Substitutions in an antibody Fv designed against TusB

The target is protein TusB of Escherichia coli O157:H7: MLHTLHRSPWLTDFAALLRLLSEGDELLLLQDGVTAAVDGNRYLESLRNAPIKVYALNEDLIARGLTGQISNDIIPIDYTDFVRLTVKHSGQMAW

The starting Fv is: VH: EVTLKESGPALVKPTQTLTLTCTFSGFSHSFSSIRVGWIRQPPGKALEWLANIFGNDVKQYNPSLKNRLTISKDTSKNQVVLTMTNMDPVDTATYYCARISQYYFVVWGQGTMVTVSS VL: DIQMTQSPSSLSASVGDRVTITCLASEDLFPGLAWYQQKPGKAPKLLIYAITLLQSGVPSRFSGSGSGTDYTLTISSLQPEDFATYYCQQSESLPLTFGGGTKVEIK

Backbone model:
């Protein structure tokens, strides 16, 4: 399952997201959701405790001036990589 | 920031159970980041992944060893424990614990050499 | 299981040489490929993650590339401190697997 986070983590049911994450799932941060990638925030630590990979769309990071503030635990990706993630997983869940 | 140190016996007899402890410390002031894997390396040979444990208590085992491995954590002591049953001389190796990020091993302990011999 | 085949198993090079180490995966990786350096008697150290991303504190002479099943670690100008064994690791699927290693010796 590919999970996508489109809103800032405090504007979404982040606890529900964390409960639904299963081994083999991946999380992609998009739009305002890329704020979850900022180093030092409590939502990032919750993601670090889960057995999943976390990506952030680099264009959304650039648009928000966040590229210098992102945790090393988050993998920045471009649109080509985004398409590859959507093909890799049989289903999606938006948050 | 995070440091890890392995501890356990240097010598184990065949058929005995090995118990290794990984103790971690560092700057994780507001975060309880228990994301630890165990990797071993026989002398002069390649690395072999053994097991992972995550802060949400998800555990993952190398299927070739899963019936012999148990991984657990004690967050109050900042410790992760690996137990491996029925040790054999082929299990002689340096055992490492390491912090996991994105299934990469980003910070490693110094390793502990375990010899399995009569 | 994804098998990782490294080549060469060893090489000798002079300070200043460009060194290339290859890792072949039995399956397509995306983006789950890392490179580690291990010096004698020491633990491994992460150099490159997600194929191309340089770990903090790693010199820029190290670079990673590749796609599909073929991956490369390059040292653009070999330094005396680069004498070590290098391992690739796939993190795409469990079990996590490593290449057999490449020992780099300084002439």

Numbering is sequential along each chain and follows no antibody scheme. The heavy chain faces target Glu23, the stretch from Glu45 to Val54, and Asp73 and Ile75. The light chain meets target Lys53, Tyr55 and Ile75, along with the helix bearing Asp81, Arg84, Leu85 and Lys88. All structures and binding outcomes here come from computation rather than experiment. Each mutant is built on, and compared with, the best design so far, called the incumbent.

1. The first mutant combines heavy-chain Ser33Gly + Ile34Met with light-chain Leu53Phe + Ser91Asn. The backbones of Ser33 and Ser91 hydrogen-bond to target Glu45 and Lys53 respectively, while the other two residues only graze the target. It would seem that these substitutions leave predicted affinity lower. Phe53 rests on target Pro76 and Asn91 adds a bond to target Lys53, but heavy-chain Arg35 and Asn56 lose polar links to target Arg48, Asp73 and Asn49. Those losses may outweigh the gains.

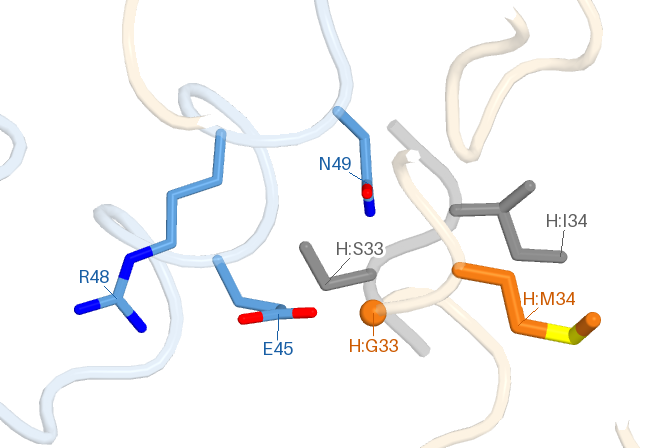
Heavy-chain Ser33Gly + Ile34Met near target Glu45, Arg48 and Asn49, with old side chains gray, new ones orange and target residues blue. Dashes in these pictures mark polar contacts in a single prediction; the description keeps to bonds found in a majority of the models.

2. Heavy-chain Ser33Asn changes a residue whose backbone bonds to target Glu45. The predicted affinity class is unaltered, and the incumbent stays. Asn33 bonds to target Glu45 and lies against Asn49, but heavy-chain Arg35 loses its salt bridge to target Asp73, possibly an even exchange.

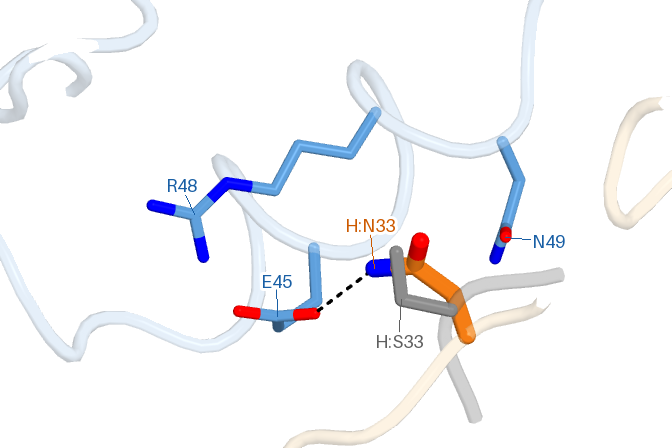
Heavy-chain Ser33Asn with target Glu45, Arg48 and Asn49.

3. Heavy-chain Tyr104Phe + Val106Ala replaces a tyrosine that brushes target Ile75 and a valine with no lasting target contact. Following these substitutions, the modelled complex is about equally stable, and neither is kept. Phe104 and Ala106 remain just as peripheral, which probably explains the tolerance.

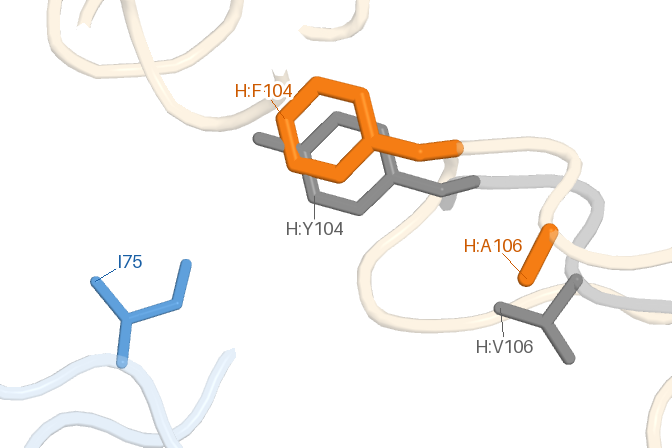
Heavy-chain Tyr104Phe + Val106Ala with target Ile75.

4. Heavy-chain Phe54Tyr + Gln60Tyr accompanies light-chain Ala50Gly + Ser56His. Phe54 rests on target Pro51, Gln60 hydrogen-bonds to target Glu23, Ala50 touches target Ile75, and Ser56 has no regular partner. Versus the incumbent, this mutant is predicted to bind worse. Both tyrosines reach target Pro51, but the Glu23 bond disappears and Gly50 loses touch with the target. Heavy-chain Asn56 and Tyr103 also lose bonds to the target backbone, so several losses may contribute.

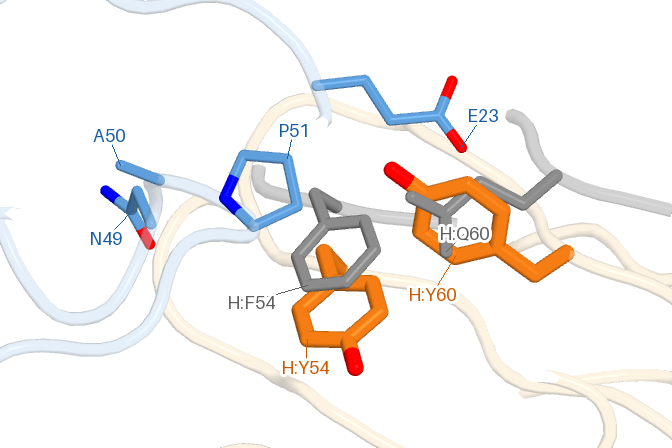
Heavy-chain Phe54Tyr + Gln60Tyr with target Glu23, Asn49, Ala50 and Pro51.

5. Heavy-chain Phe54Trp is paired with light-chain Phe30Asp. Phe54 contacts target Pro51, while Phe30 covers target Asp81, Arg84 and Leu85 and bonds through its backbone to Lys88. The pair appears to leave predicted affinity where it was, and is not adopted. Trp54 spreads over target Ala50 and Pro51, whereas Asp30 packs only against target Arg84 and brings its negative charge near Asp81. A gain at one site could be masking a loss at the other.

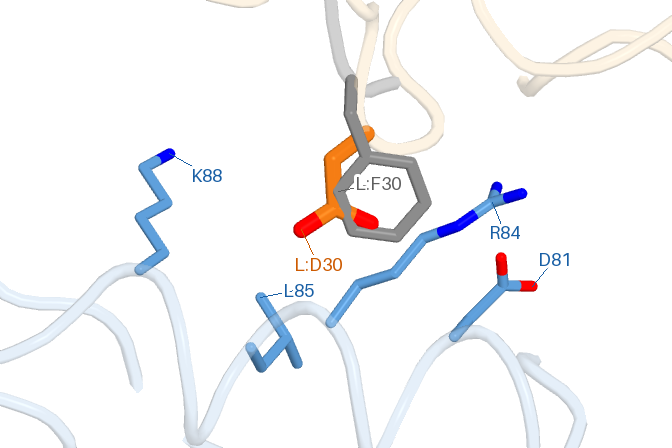
Light-chain Phe30Asp with target Asp81, Arg84, Leu85 and Lys88.

6. Heavy-chain Arg35Gln replaces an arginine that forms a salt bridge with target Asp73 and bonds to the backbone of target Arg48, close to that residue's positive charge. The computed affinity class is unaltered, so Arg35 stays. Gln35 preserves the backbone bond, and heavy-chain Arg99 takes over the salt bridge. This replacement and the relief of repulsion plausibly offset what is lost.

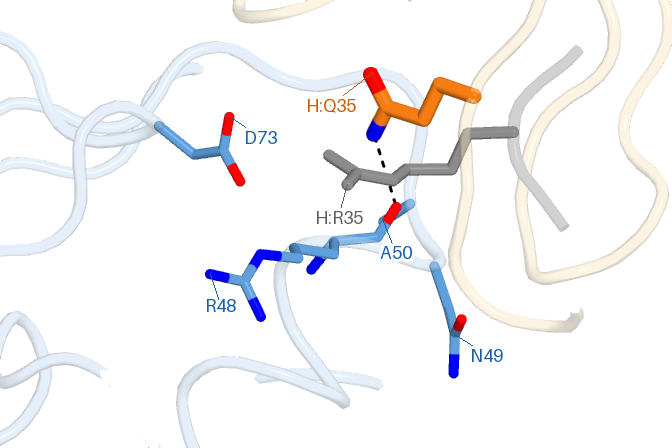
Heavy-chain Arg35Gln with target Arg48, Asn49, Ala50 and Asp73.

7. Heavy-chain Gln102Asn shortens a CDR-H3 residue that lies against target Lys53, Asp73 and Ile75 and bonds to the backbones of Val54 and Asp73. Following this substitution, the complex is predicted to be more stable, and the mutant becomes the incumbent. Asn102 keeps both bonds but no longer packs against Asp73. Light-chain Leu53 settles onto target Pro76 as light-chain Ala50 leaves Ile75. An amide on a shorter, less flexible side chain may fit the target backbone more easily.

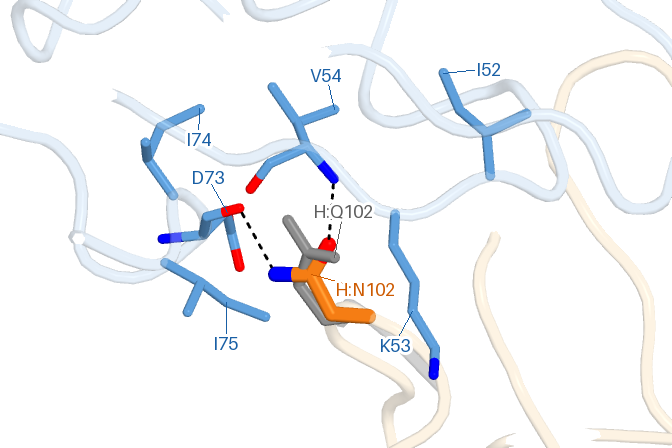
Heavy-chain Gln102Asn with target Lys53, Val54, Asp73 and Ile75.

8. Light-chain Phe30Ile exchanges the ring covering target Asp81, Arg84 and Leu85 for a branched aliphatic group. Versus the incumbent, it is expected to bind far worse. Ile30 still touches the helix, but its backbone bonds to target Tyr55 instead of Lys88. Light-chain Glu92 nears the like-charged target Glu26, and heavy-chain Asn56 loses its backbone bond to target Asn49. The Fv may be sitting differently; loss of the ring alone is an incomplete explanation, since aspartate is tolerated in mutant 5.

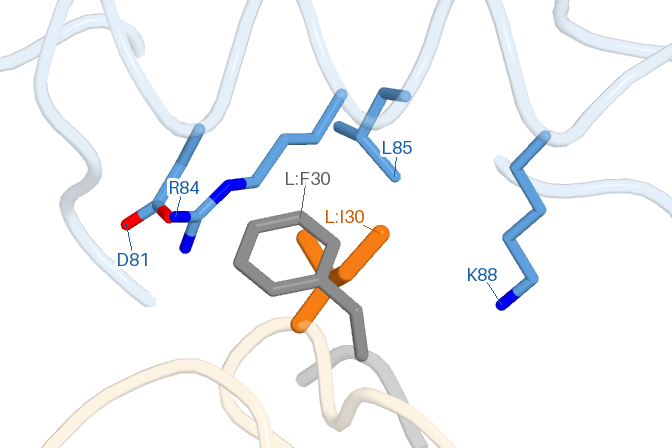
Light-chain Phe30Ile with target Asp81, Arg84, Leu85 and Lys88.

9. Heavy-chain His29Glu + Val58Thr alters a histidine without a steady partner and a valine touching target Pro51. It would seem that the pair leaves predicted affinity slightly higher, and both are carried forward. Thr58, similar in shape to valine, keeps the Pro51 contact, while Glu29 approaches the like-charged target Glu45. These contacts do not explain the gain.

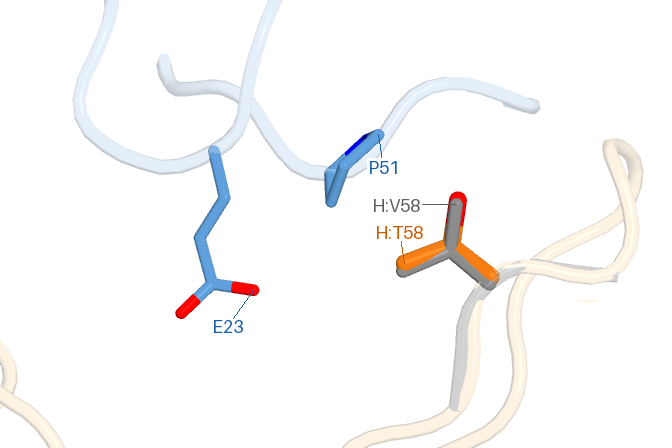
Heavy-chain Val58Thr with target Glu23 and Pro51.

10. Heavy-chain Arg35Gln is combined with light-chain Pro31Leu. Arg35 contacts target Arg48 and Asp73, and Pro31 rests on target Tyr55. The predicted affinity class is unaltered, and the incumbent stands. Gln35 bonds to the backbones of target Arg48 and Ala50, Leu31 reaches target Asp81, and light-chain Asp28 forms a salt bridge with target Arg84. Losses elsewhere, including the bond from light-chain Phe30 to target Lys88, may cancel these gains.

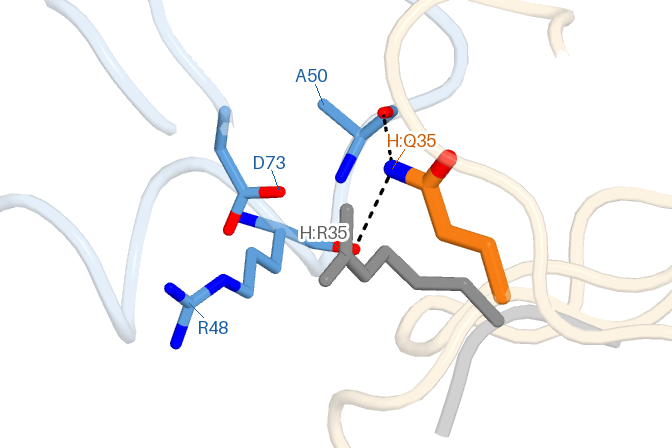
Heavy-chain Arg35Gln with target Arg48, Ala50 and Asp73.

11. Heavy-chain Phe54Val replaces the CDR-H2 ring that now spans target Ala50 and Pro51. Following this substitution, the modelled complex is far less stable. Val54 reaches only Pro51, and heavy-chain Asn56 loses both its packing and its backbone bond with target Asn49. A large ring probably helps seat this loop against the target.

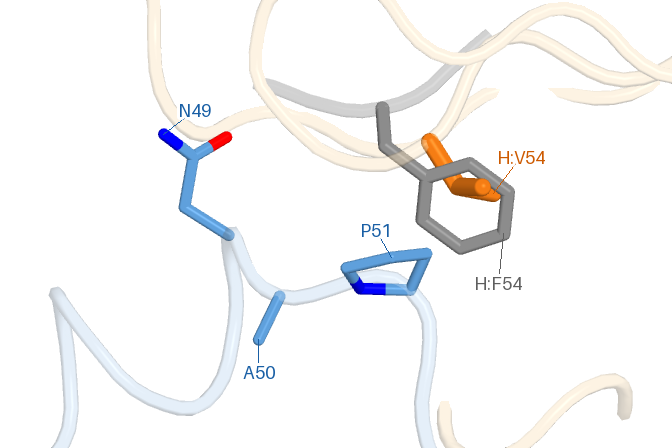
Heavy-chain Phe54Val with target Asn49, Ala50 and Pro51.

12. Heavy-chain Arg35Thr + Gln60Met + Asn102Gln comes with light-chain Ser91Gln. On the target, Arg35 pairs with Asp73, Gln60 bonds to Glu23, Asn102 to the Val54 and Asp73 backbones, and Ser91 to Lys53. Versus the incumbent, predicted binding is far worse. Thr35 scarcely reaches target Arg48, Met60 cannot replace the amide's bond to Glu23, and Gln91 retains only its backbone bond. Gln102 keeps its bonds but loses packing against target Lys53 and Ile75. Undoing mutant 7 probably adds to the polar losses.

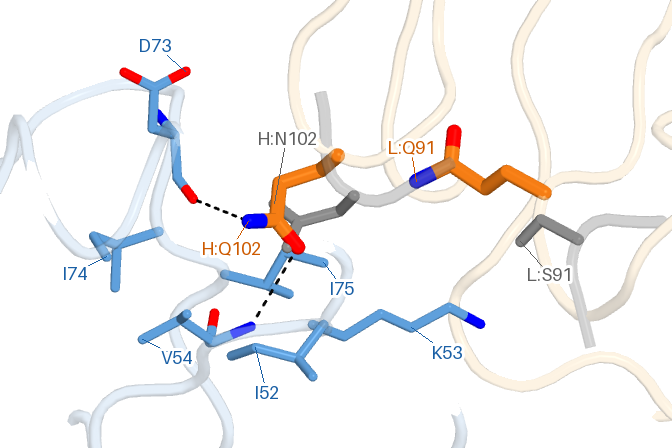
Heavy-chain Asn102Gln and light-chain Ser91Gln with target Lys53, Val54, Asp73 and Ile75.

13. Heavy-chain Arg35Gln is joined by light-chain Gly32Ser. Arg35 contacts target Arg48 and Asp73, while Gly32 only skims target Lys53. The pair appears to leave computed affinity where it was, and is not kept. Gln35 bonds to the Arg48 backbone and Ser32 to Lys53, but light-chain Ser91 gives up a bond to the same lysine, suggesting little net gain.

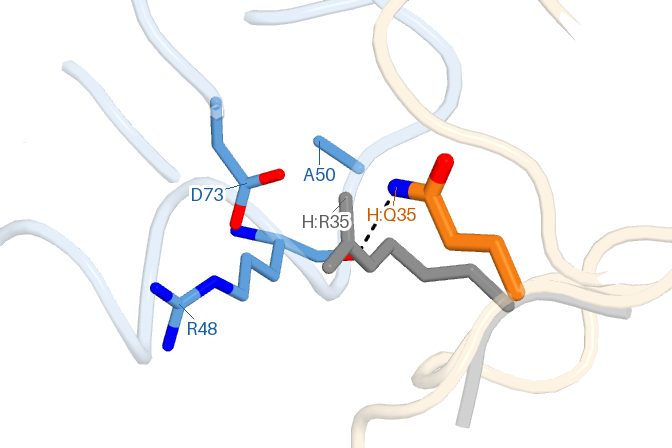
Heavy-chain Arg35Gln beside target Arg48, Ala50 and Asp73.

14. Heavy-chain Arg35Gln + Phe54Met + Asn56Thr accompanies light-chain Leu53Tyr. On the target, Arg35 contacts Arg48 and Asp73, Phe54 covers Ala50 and Pro51, Asn56 holds Asn49, and Leu53 touches Pro76. The predicted affinity class is severely compromised. Tyr53 gains bonds to target Asp81 and the Asp78 backbone, but Met54 and Thr56 make only glancing contact, and heavy-chain Tyr103 stops packing against target Pro51 and Ile52. A loosened CDR-H2 is a likely cause, as in mutant 11, though no substitution is isolated here.

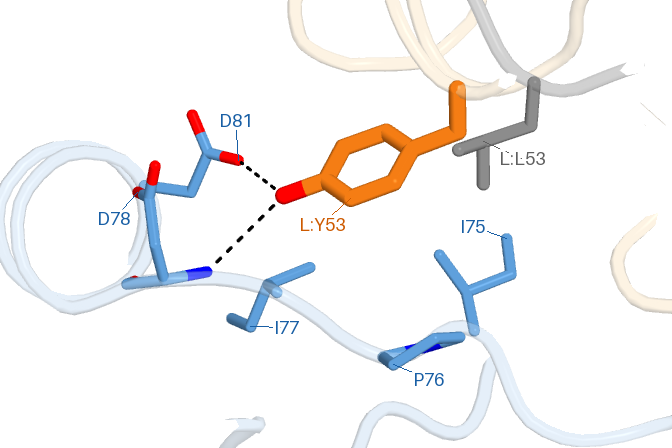
Light-chain Leu53Tyr with target Pro76, Ile77, Asp78 and Asp81.

15. Heavy-chain Arg35Gln + Tyr104Phe is combined with light-chain Pro31Leu + Gly32Ser. Arg35 contacts target Arg48 and Asp73, Pro31 touches target Tyr55, and Tyr104 and Gly32 graze target Ile75 and Lys53 respectively. Following these substitutions, the complex is predicted to be slightly more stable, and all four are retained. Gln35 bonds to and lies against Arg48 without charge repulsion, Leu31 meets target Asp81, Ser32 bonds to Lys53, and Phe104 stays peripheral. Light-chain Asp28 again pairs with target Arg84. Each substitution has appeared in a neutral mutant, so small effects may be adding up.

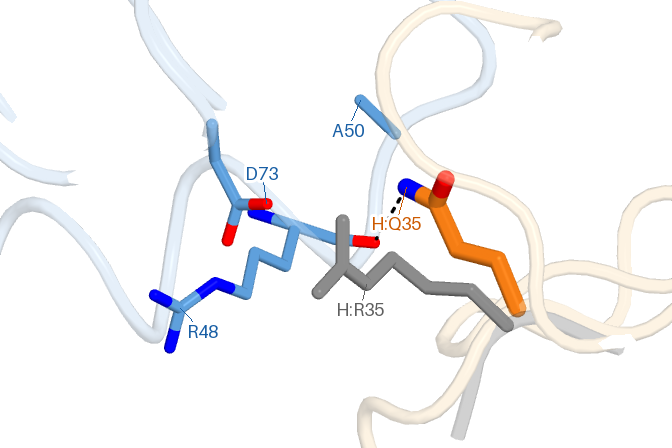
Heavy-chain Arg35Gln near target Arg48, Ala50 and Asp73.

16. Heavy-chain Tyr103Met replaces a ring that lies along target Pro51, Ile52 and Lys53 and hydrogen-bonds to the Pro51 backbone. It would seem that this leaves predicted affinity lower, so Tyr103 stays. Met103 touches only Lys53, probably because it offers neither the broad face nor the hydroxyl of tyrosine.

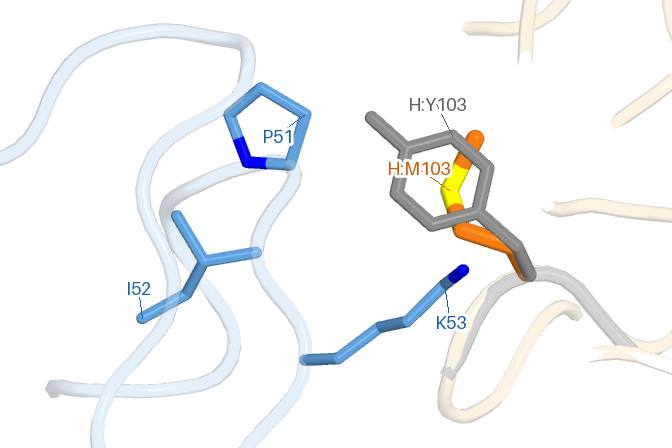
Heavy-chain Tyr103Met with target Pro51, Ile52 and Lys53.

The best design overall is mutant 15: VH: EVTLKESGPALVKPTQTLTLTCTFSGFSESFSSIQVGWIRQPPGKALEWLANIFGNDTKQYNPSLKNRLTISKDTSKNQVVLTMTNMDPVDTATYYCARISNYFFVVWGQGTMVTVSS VL: DIQMTQSPSSLSASVGDRVTITCLASEDLFLSLAWYQQKPGKAPKLLIYAITLLQSGVPSRFSGSGSGTDYTLTISSLQPEDFATYYCQQSESLPLTFGGGTKVEIK

It carries heavy-chain His29Glu + Arg35Gln + Val58Thr + Gln102Asn + Tyr104Phe and light-chain Pro31Leu + Gly32Ser. Its interface is modelled with confidence, and it is predicted to bind far better than the starting Fv.

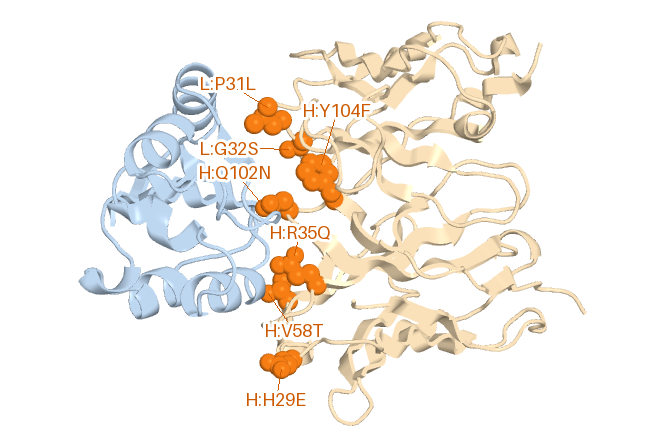
The whole final complex, with the target pale blue, the Fv pale orange and side chains that differ from the start as orange spheres.

Against this target, the predictions favor aromatic side chains around target Pro51, supplied by heavy-chain Phe54 and Tyr103, and neutral amides that bond to the target backbone. The clearest gain is the short amide of heavy-chain Asn102, facing target Val54 and Asp73. Heavy-chain Asn56 holds target Asn49, and most mutants with weaker predicted binding lose that backbone bond. Heavy-chain Gln60 provides a hydrogen-bond donor for target Glu23, while heavy-chain position 35 accepts glutamine as well as arginine.

On the light chain, the favored arrangement has Phe30 against the target helix, Ser32, Ser91 and Glu92 around target Lys53, and the acidic Asp28 and Glu92 opposite target Arg84 and Lys88. The predictions argue against valine at heavy-chain 54, methionine at heavy-chain 103 and isoleucine at light-chain 30, each unfavorable on its own. Replacing heavy-chain Asn56 or Gln60 also looks risky, although that evidence comes only from combined substitutions. New contacts at the edge do not appear to compensate for a loosened hold on target Asn49 to Lys53.